# Mutations in a minibinder directed at a Streptomyces SMI1/KNR4 family protein

The surface covered by the binder was a patch of strands, loops and a short helical stretch that mixed aromatic and aliphatic side chains with acidic ones. It belonged to an SMI1/KNR4 family protein from an unclassified Streptomyces, and the sequence used may be a single domain.

Target sequence: MSSISRLKLVLPPPTAGGDFIDGEEVWGPGDTERPHDYKSFVAIYGGGEIDEYVAVLKPPVPGSPYGDLSLDCDHFIPHEEQVDLAAKSPGGVAPRLILFASTASGDGVYWLACGEAEEWRVVVWRRQSAYGESRWIFFDGGMIDFILSVLEGDSEPFSMVGLGEGPHEFTSWRDL

Starting binder (66 residues): GLSEEEIKEIMKKFFGDDEEEKKDIIVASLRMSLRYLAKKREKDPSVTDEDILDIVDFYKELYKRR

Computed backbone of the complex, before any changes:
Amino acid sequence: MSSISRLKLVLPPPTAGGDFIDGEEVWGPGDTERPHDYKSFVAIYGGGEIDEYVAVLKPPVPGSPYGDLSLDCDHFIPHEEQVDLAAKSPGGVAPRLILFASTASGDGVYWLACGEAEEWRVVVWRRQSAYGESRWIFFDGGMIDFILSVLEGDSEPFSMVGLGEGPHEFTSWRDL
Amino acid sequence: GLSEEEIKEIMKKFFGDDEEEKKDIIVASLRMSLRYLAKKREKDPSVTDEDILDIVDFYKELYKRR
Repeated sequence: MSSISRLKLVLPPPTAGGDFIDGEEVWGPGDTERPHDYKSFVAIYGGGEIDEYVAVLKPPVPGSPYGDLSLDCDHFIPHEEQVDLAAKSPGGVAPRLILFASTASGDGVYWLACGEAEEWRVVVWRRQSAYGESRWIFFDGGMIDFILSVLEGDSEPFSMVGLGEGPHEFTSWRDL
Repeated sequence: GLSEEEIKEIMKKFFGDDEEEKKDIIVASLRMSLRYLAKKREKDPSVTDEDILDIVDFYKELYKRR
């Protein structure tokens, strides 16, 4: 079973479907600039909120006023935390980050944009963490697998325990 | 706890009533955070007024940088 098919079982998509994307230019240069699993998520769910806690960003679309995906999302990460990420990265160089989700506790969820889009992994920057612990939580997988890991209780990567055991609910920004 | 009216007052204080400002990702994020914390505090007494003030201050700082 594909990851997106598994997601639909635990997070019902909106009845009206996701966001319609008219034109490839809204994703950036070429359609390989974003992973296929993200494009599937946008088509099936659109931009919106999981349990009123995780906001998943989307390209600019009519009728969906919030949470546009932005190439310039570094403003969610203080400078000192970017220095910390570099120190934890191979070669002392921080990878390029692309924000695709955020949480109601102020956390940022990013792709590590290294290599081909289909190989991008996920990292969370936590607004709060325990004293002495890194604010960076790395996940060895793609966006849909990350969301599944959080929903299924396999990962608790956020500043707060924001998701219950279920049933989970997705709220489309088109419905706000 | 925070009511919907109190959340509206906080949002108005920092961002006004401009419909275009409501589309800003930082503004939308603060609104979501305030609604979430208000609901969570009803069931979880460990969520305090300080948690609310901290996240307001966090988003104010981000807004100043943009």

The binder met this surface mainly through helices 3 and 4. All structures and effects on binding were computed, and none was measured. Each variant was compared with the parent sequence, meaning the best design up to that point. Residues belong to the binder unless assigned to the target.

## 1. S33F

S33, in helix 3, rested against target A104 and hydrogen-bonded to its backbone. S33F was predicted to be strongly unfavorable for binding. The phenylalanine still contacted A104 but had no hydroxyl to form the bond. New hydrogen bonds from Y59 to the backbone of target A104 and G106 did not compensate, suggesting that this loop suited a small polar partner.

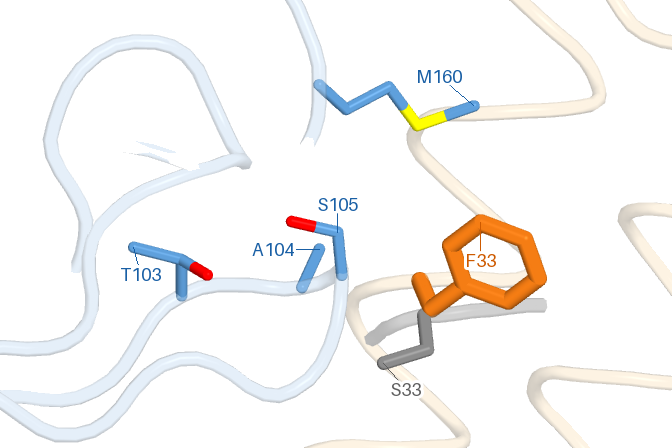
S33F near target T103, A104, S105 and M160, with the old side chain in gray, the new one in orange and target residues in blue. Here and below, any dashes link polar atoms that lie close in one sampled model; the text counts only contacts that most of the models share.

## 2. S33I

The serine bonded to target A104 was next replaced by isoleucine. After S33I, the binder was predicted to bind far more loosely. It could not be placed reliably on the target. A branched, nonpolar side chain probably crowded the loop while offering it no hydrogen bond.

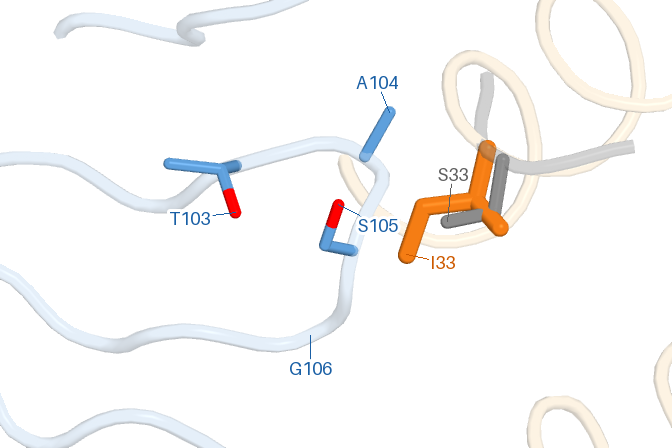
S33I beside target residues T103 to G106.

## 3. K22S/I26K/Y36W

K22, in helix 2, grazed target Y66. In helix 3, I26 lay against target H75, and Y36 against target Y53 and A104. In the K22S/I26K/Y36W variant, predicted recognition of the target was poorer than in the parent sequence.

W36 kept the tyrosine's partners and added target M160, and S22 remained peripheral. K26 left H75 and only brushed target C73 and F76. Losing that nonpolar contact may have been the cost, although the mutations were not separated.

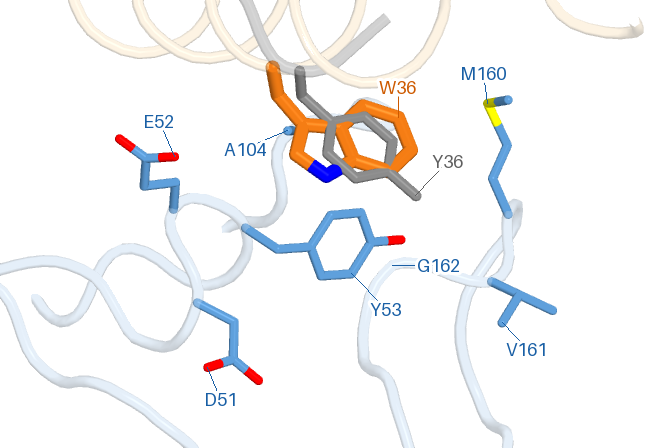
Y36W with target E52, Y53, A104 and M160.

## 4. S33M

Methionine, which is long but flexible, replaced the serine that bonded to target A104. After S33M, the binder was expected to hold the target much more loosely than the parent sequence did. No dependable bound arrangement emerged, so flexibility apparently could not offset the added bulk and missing hydroxyl.

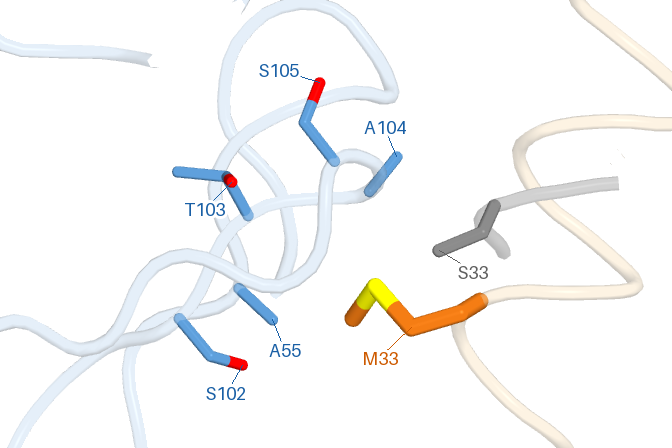
S33M near target A55 and S102 to S105.

## 5. I26L/S33F/D54E

I26 contacted target H75, S33 bonded to target A104, and D54 in helix 4 lay at the edge of target R127 and Q128. I26L/S33F/D54E was computed to be highly unfavorable for binding, and the binder's position was uncertain. S33F had been damaging alone and could account for this result. The two conservative mutations did not rescue it.

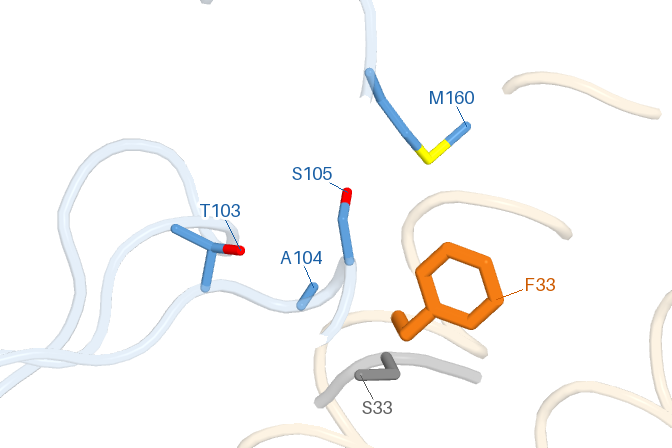
S33F from the triple variant, with target T103, A104, S105 and M160.

## 6. R31F/S33H/F58Y

R31, in helix 3, skimmed target Y66, while S33 bonded to target A104. F58, in helix 4, sat against target G106, W125 and R127. After R31F/S33H/F58Y, the modelled binding was much looser.

F31 settled against Y66, and H33 retained the backbone hydrogen bond while also touching target S105. However, Y58 kept only R127, and I55 lost S105. A larger residue at 33 or the added hydroxyl at 58 may have disturbed the seating of helix 4.

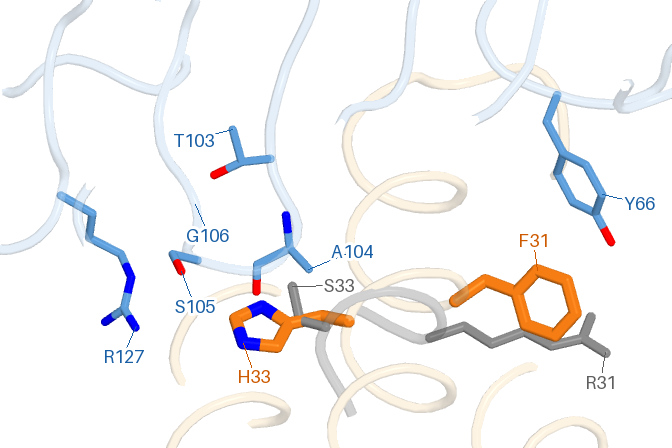
S33H and R31F with target Y66, A104, S105 and R127.

## 7. R31K/S33T/K40R

R31 had slight contact with target Y66, S33 bonded to target A104, and K40 in helix 3 had no stable partner. In the R31K/S33T/K40R variant, computed recognition was poorer than in the parent sequence.

T33 preserved the hydrogen bond, K31 formed one with Y66, and R40 just reached target M160. Meanwhile, K23 lost target P65 and I55 lost target S105. Even threonine's extra methyl group may have been too much at 33, though its effect was not isolated.

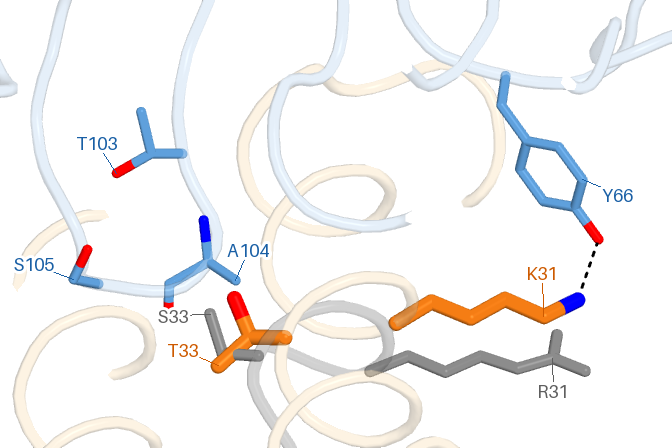
S33T and R31K with target Y66 and T103 to S105.

## 8. K23E/Y36K/K40R

K23, in helix 2, lay against target P65, Y36 covered target Y53 and A104, and K40 made no lasting contact. After K23E/Y36K/K40R, the binder was predicted to grip the target far more loosely than the parent sequence did. No reliable complex was obtained. Removing the ring at 36 was a plausible cause, as was placing an acid near target D68.

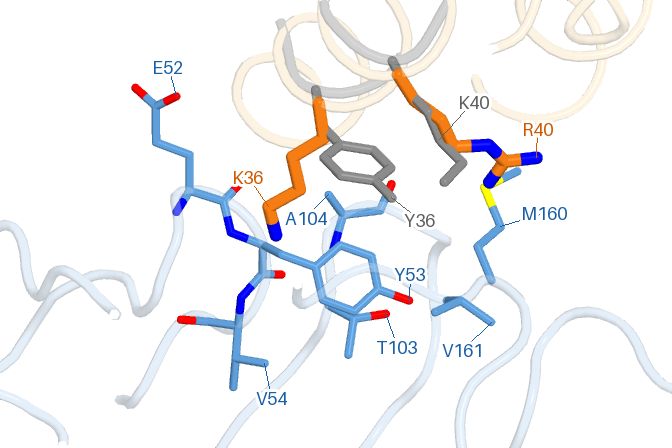
Y36K and K40R laid onto the parent's pose, near target E52, Y53, A104 and M160.

## 9. D18S

D18 lay in a binder loop without steady contact with the target. D18S was predicted to be neutral for binding. The serine likewise had no partner, consistent with a position outside the interface, and the mutation was not retained.

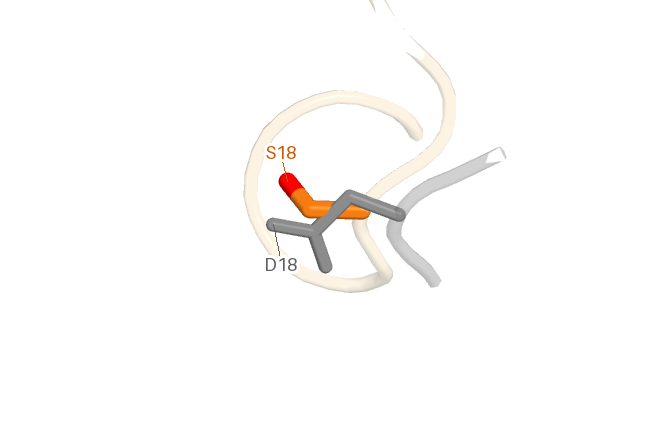
D18S, with no target residue close enough to be drawn.

## 10. I25V/V27Y/R31E

In helix 3, I25 rested on target L57 and F76, V27 had no consistent partner, and R31 grazed target Y66. After I25V/V27Y/R31E, the binder was predicted to bind more tightly, and this variant became the parent sequence.

V25 kept both partners and added target L99, Y27 lay against Y66, and E31 stayed marginal. A28 gained target W173, while K23 lost its packing against target P65. The smaller valine may have let the helix settle as the tyrosine added an aromatic contact, but neither was tested alone.

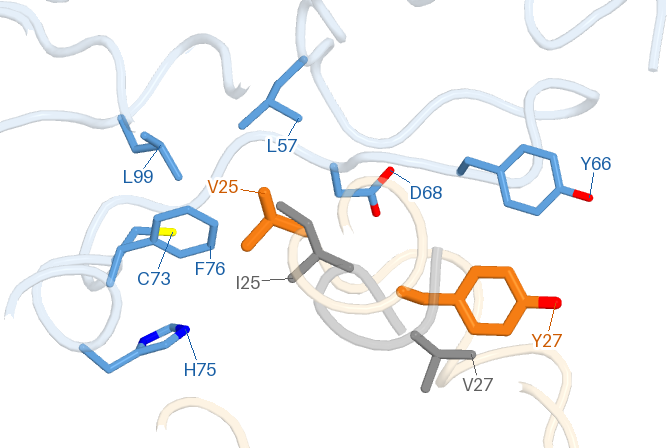
I25V and V27Y with target L57, Y66, F76 and L99.

## 11. V25I/S29K/R35E

V25 contacted target L57, F76 and L99. Further along helix 3, S29 hydrogen-bonded to target S102, and R35 formed a salt bridge with target E49. In the V25I/S29K/R35E variant, predicted recognition was far poorer than in the parent sequence.

I25 touched only target L57 and G67, K29 met S102 without the hydrogen bond, and E35 had no stable partner. K22 also lost target Y66, and K23 lost target D68. Bulk at 29 and charge reversal beside an acidic patch probably outweighed gains elsewhere, including a salt bridge from D54 to target R127.

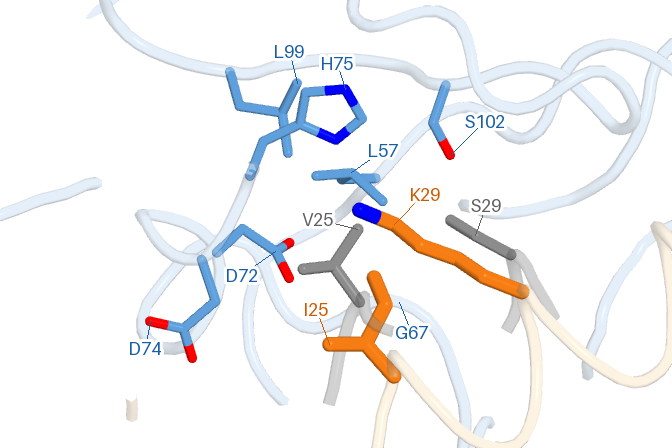
V25I and S29K with target L57, G67, L99 and S102.

## 12. L37K

L37, in helix 3, leaned on target M160. After L37K, the binder was expected to hold the target about as tightly as the parent sequence did, and the mutation was not kept. The lysine gave up M160 and approached the like-charged target R127, while E31 neared target E49. A new salt bridge between D54 and R127 may have balanced these changes, or the M160 contact may have mattered little.

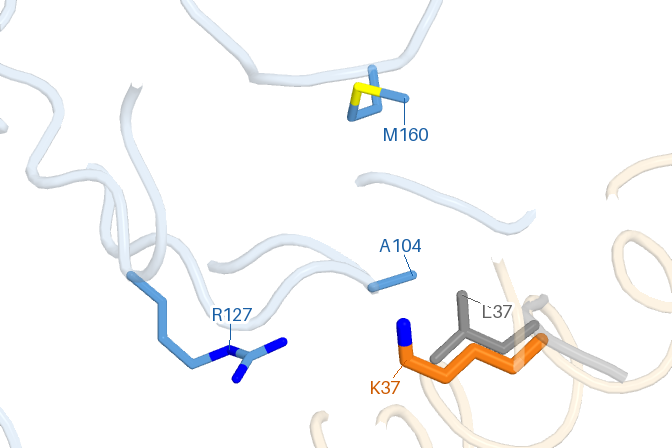
L37K with target A104, R127 and M160.

## 13. E31R

E31 made only glancing contact with target Y66. E31R, which restored the starting residue, was predicted to be favorable for binding, and the variant became the parent sequence.

The arginine lightly touched target E49, Y66 and L176, while R35 lost its salt bridge with E49. These contacts explained little, but a positive charge probably suited the acidic neighborhood better than a negative one. The reversal also implied that the gain in variant 10 came from I25V/V27Y, despite R31E.

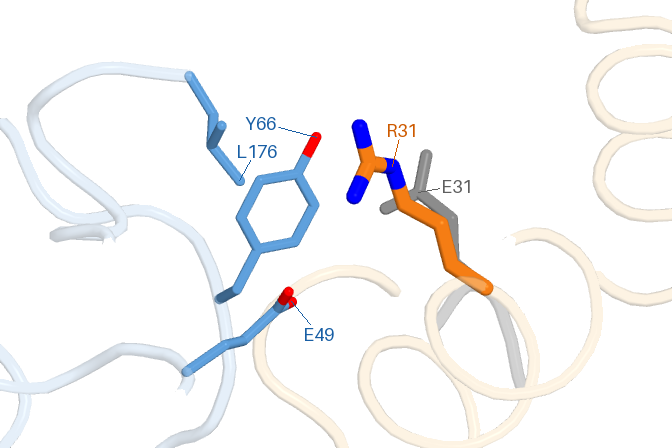
E31R with target E49, Y66 and L176.

## 14. R41Q/D51T/K64E

R41 in helix 3, and D51 and K64 in helix 4, had no persistent target contacts. After R41Q/D51T/K64E, the binder was predicted to bind much as before. The new residues also stayed clear of the target, and the loss of contact between Y36 and target G162 had no evident cost. The parent sequence was kept.

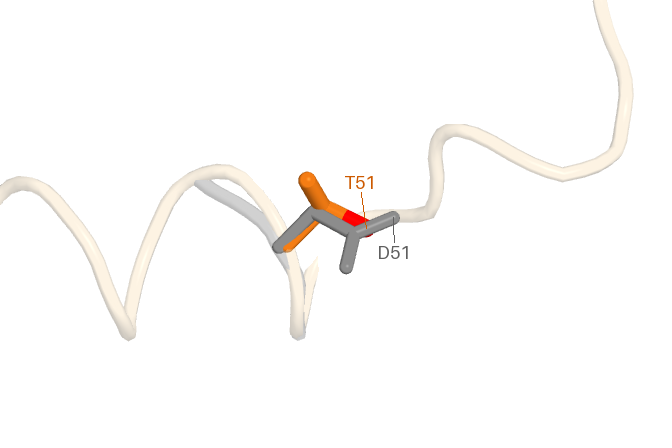
D51T, with no target residue near enough to appear.

## 15. R31E/Y36L/Y59R

R31 brushed target E49, Y66 and L176, and Y36 covered target Y53, A104 and G162. Y59, in helix 4, rested on target F76. In the R31E/Y36L/Y59R variant, modelled recognition was much poorer than in the parent sequence.

The binder could not be positioned with confidence. Glutamate at 31 had been less favorable than arginine but compatible with a defined complex, so losing one or both aromatic rings probably contributed.

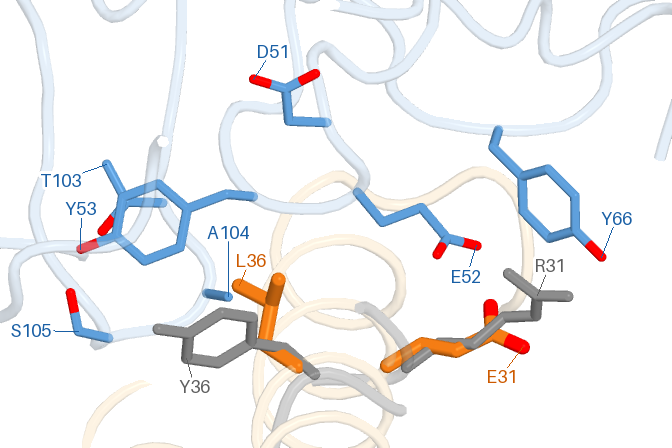
Y36L and R31E overlaid on the parent's pose, with target E52, Y53, Y66 and A104.

## 16. E21S/R41Q/L53Q

E21, R41 and L53, in helices 2, 3 and 4 respectively, lacked steady target partners. After E21S/R41Q/L53Q, the binder's computed hold on the target was about the same as that of the parent sequence. The replacements remained outside the interface, and a new contact between R66 and target H75 brought no apparent benefit. These mutations were not carried forward.

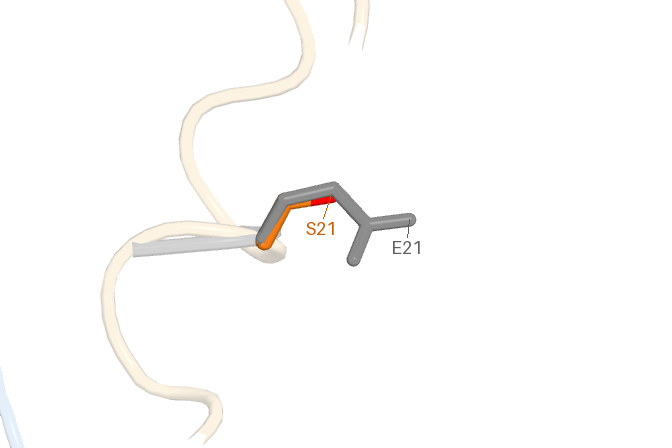
E21S, with no target residue within drawing range.

## 17. F58I/Y59M/L62R

On helix 4, F58 lay against target G106, W125 and R127, while Y59 and L62 both contacted target F76. F58I/Y59M/L62R was predicted to be strongly unfavorable for binding.

The binder shifted on the target. I58 lost G106, M59 only grazed target T103, and R62 touched target L99 and hydrogen-bonded to the backbone of target G106 and D107. K23 lost its backbone bonds to target P65 and D68. New contacts, including a salt bridge from D51 to target R127, apparently could not replace the nonpolar cover over F76.

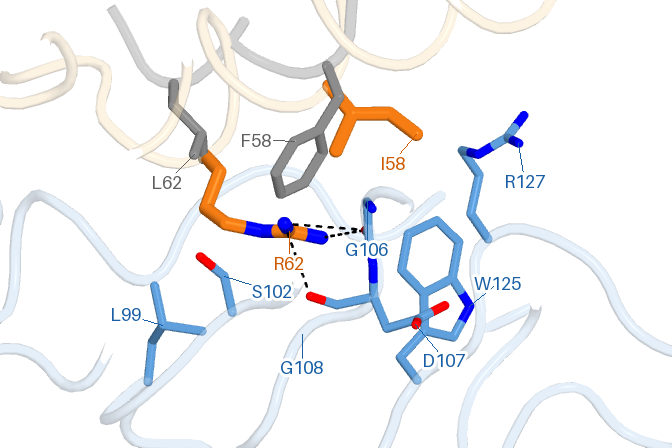
L62R and F58I, with the old binder laid onto the new pose, near target L99, G106, D107, W125 and R127.

## The best design and what the target favored

The best design was variant 13, which differed from the start only by I25V/V27Y. It was predicted to bind far better than the starting binder, and its interface was modelled with confidence.

Final binder: GLSEEEIKEIMKKFFGDDEEEKKDVIYASLRMSLRYLAKKREKDPSVTDEDILDIVDFYKELYKRR

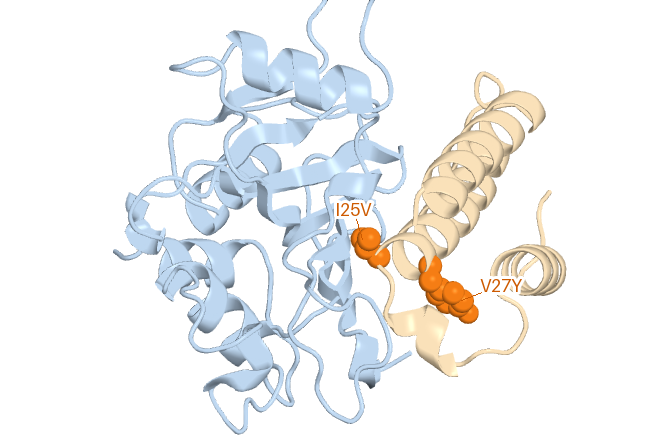
The whole final complex, with the target in pale blue, the binder in pale orange and side chains differing from the start as orange spheres.

The predictions favored a small hydrogen-bonding residue at 33, against the backbone of target A104. Every variant that replaced this serine fared worse, even when the bond survived. Neighboring M32 spread across target E49, E52 to A55, T103 and A104, although it was never varied. Valine at 25, against target L57 and L99, was favored together with tyrosine at 27, against target Y66.

Combined mutations gave less direct support for keeping S29 bonded to target S102, Y36 over target Y53, F58 against target W125, and Y59 and L62 on target F76. Near the acidic target residues E49 and E52, the predictions favored arginine over glutamate at 31, and R35 and K39 both formed salt bridges with E52. Changes away from the interface made little predicted difference. The changes to avoid were added bulk at 33, acids facing the acidic patch, and charged replacements for the residues that covered the target's aromatic rings.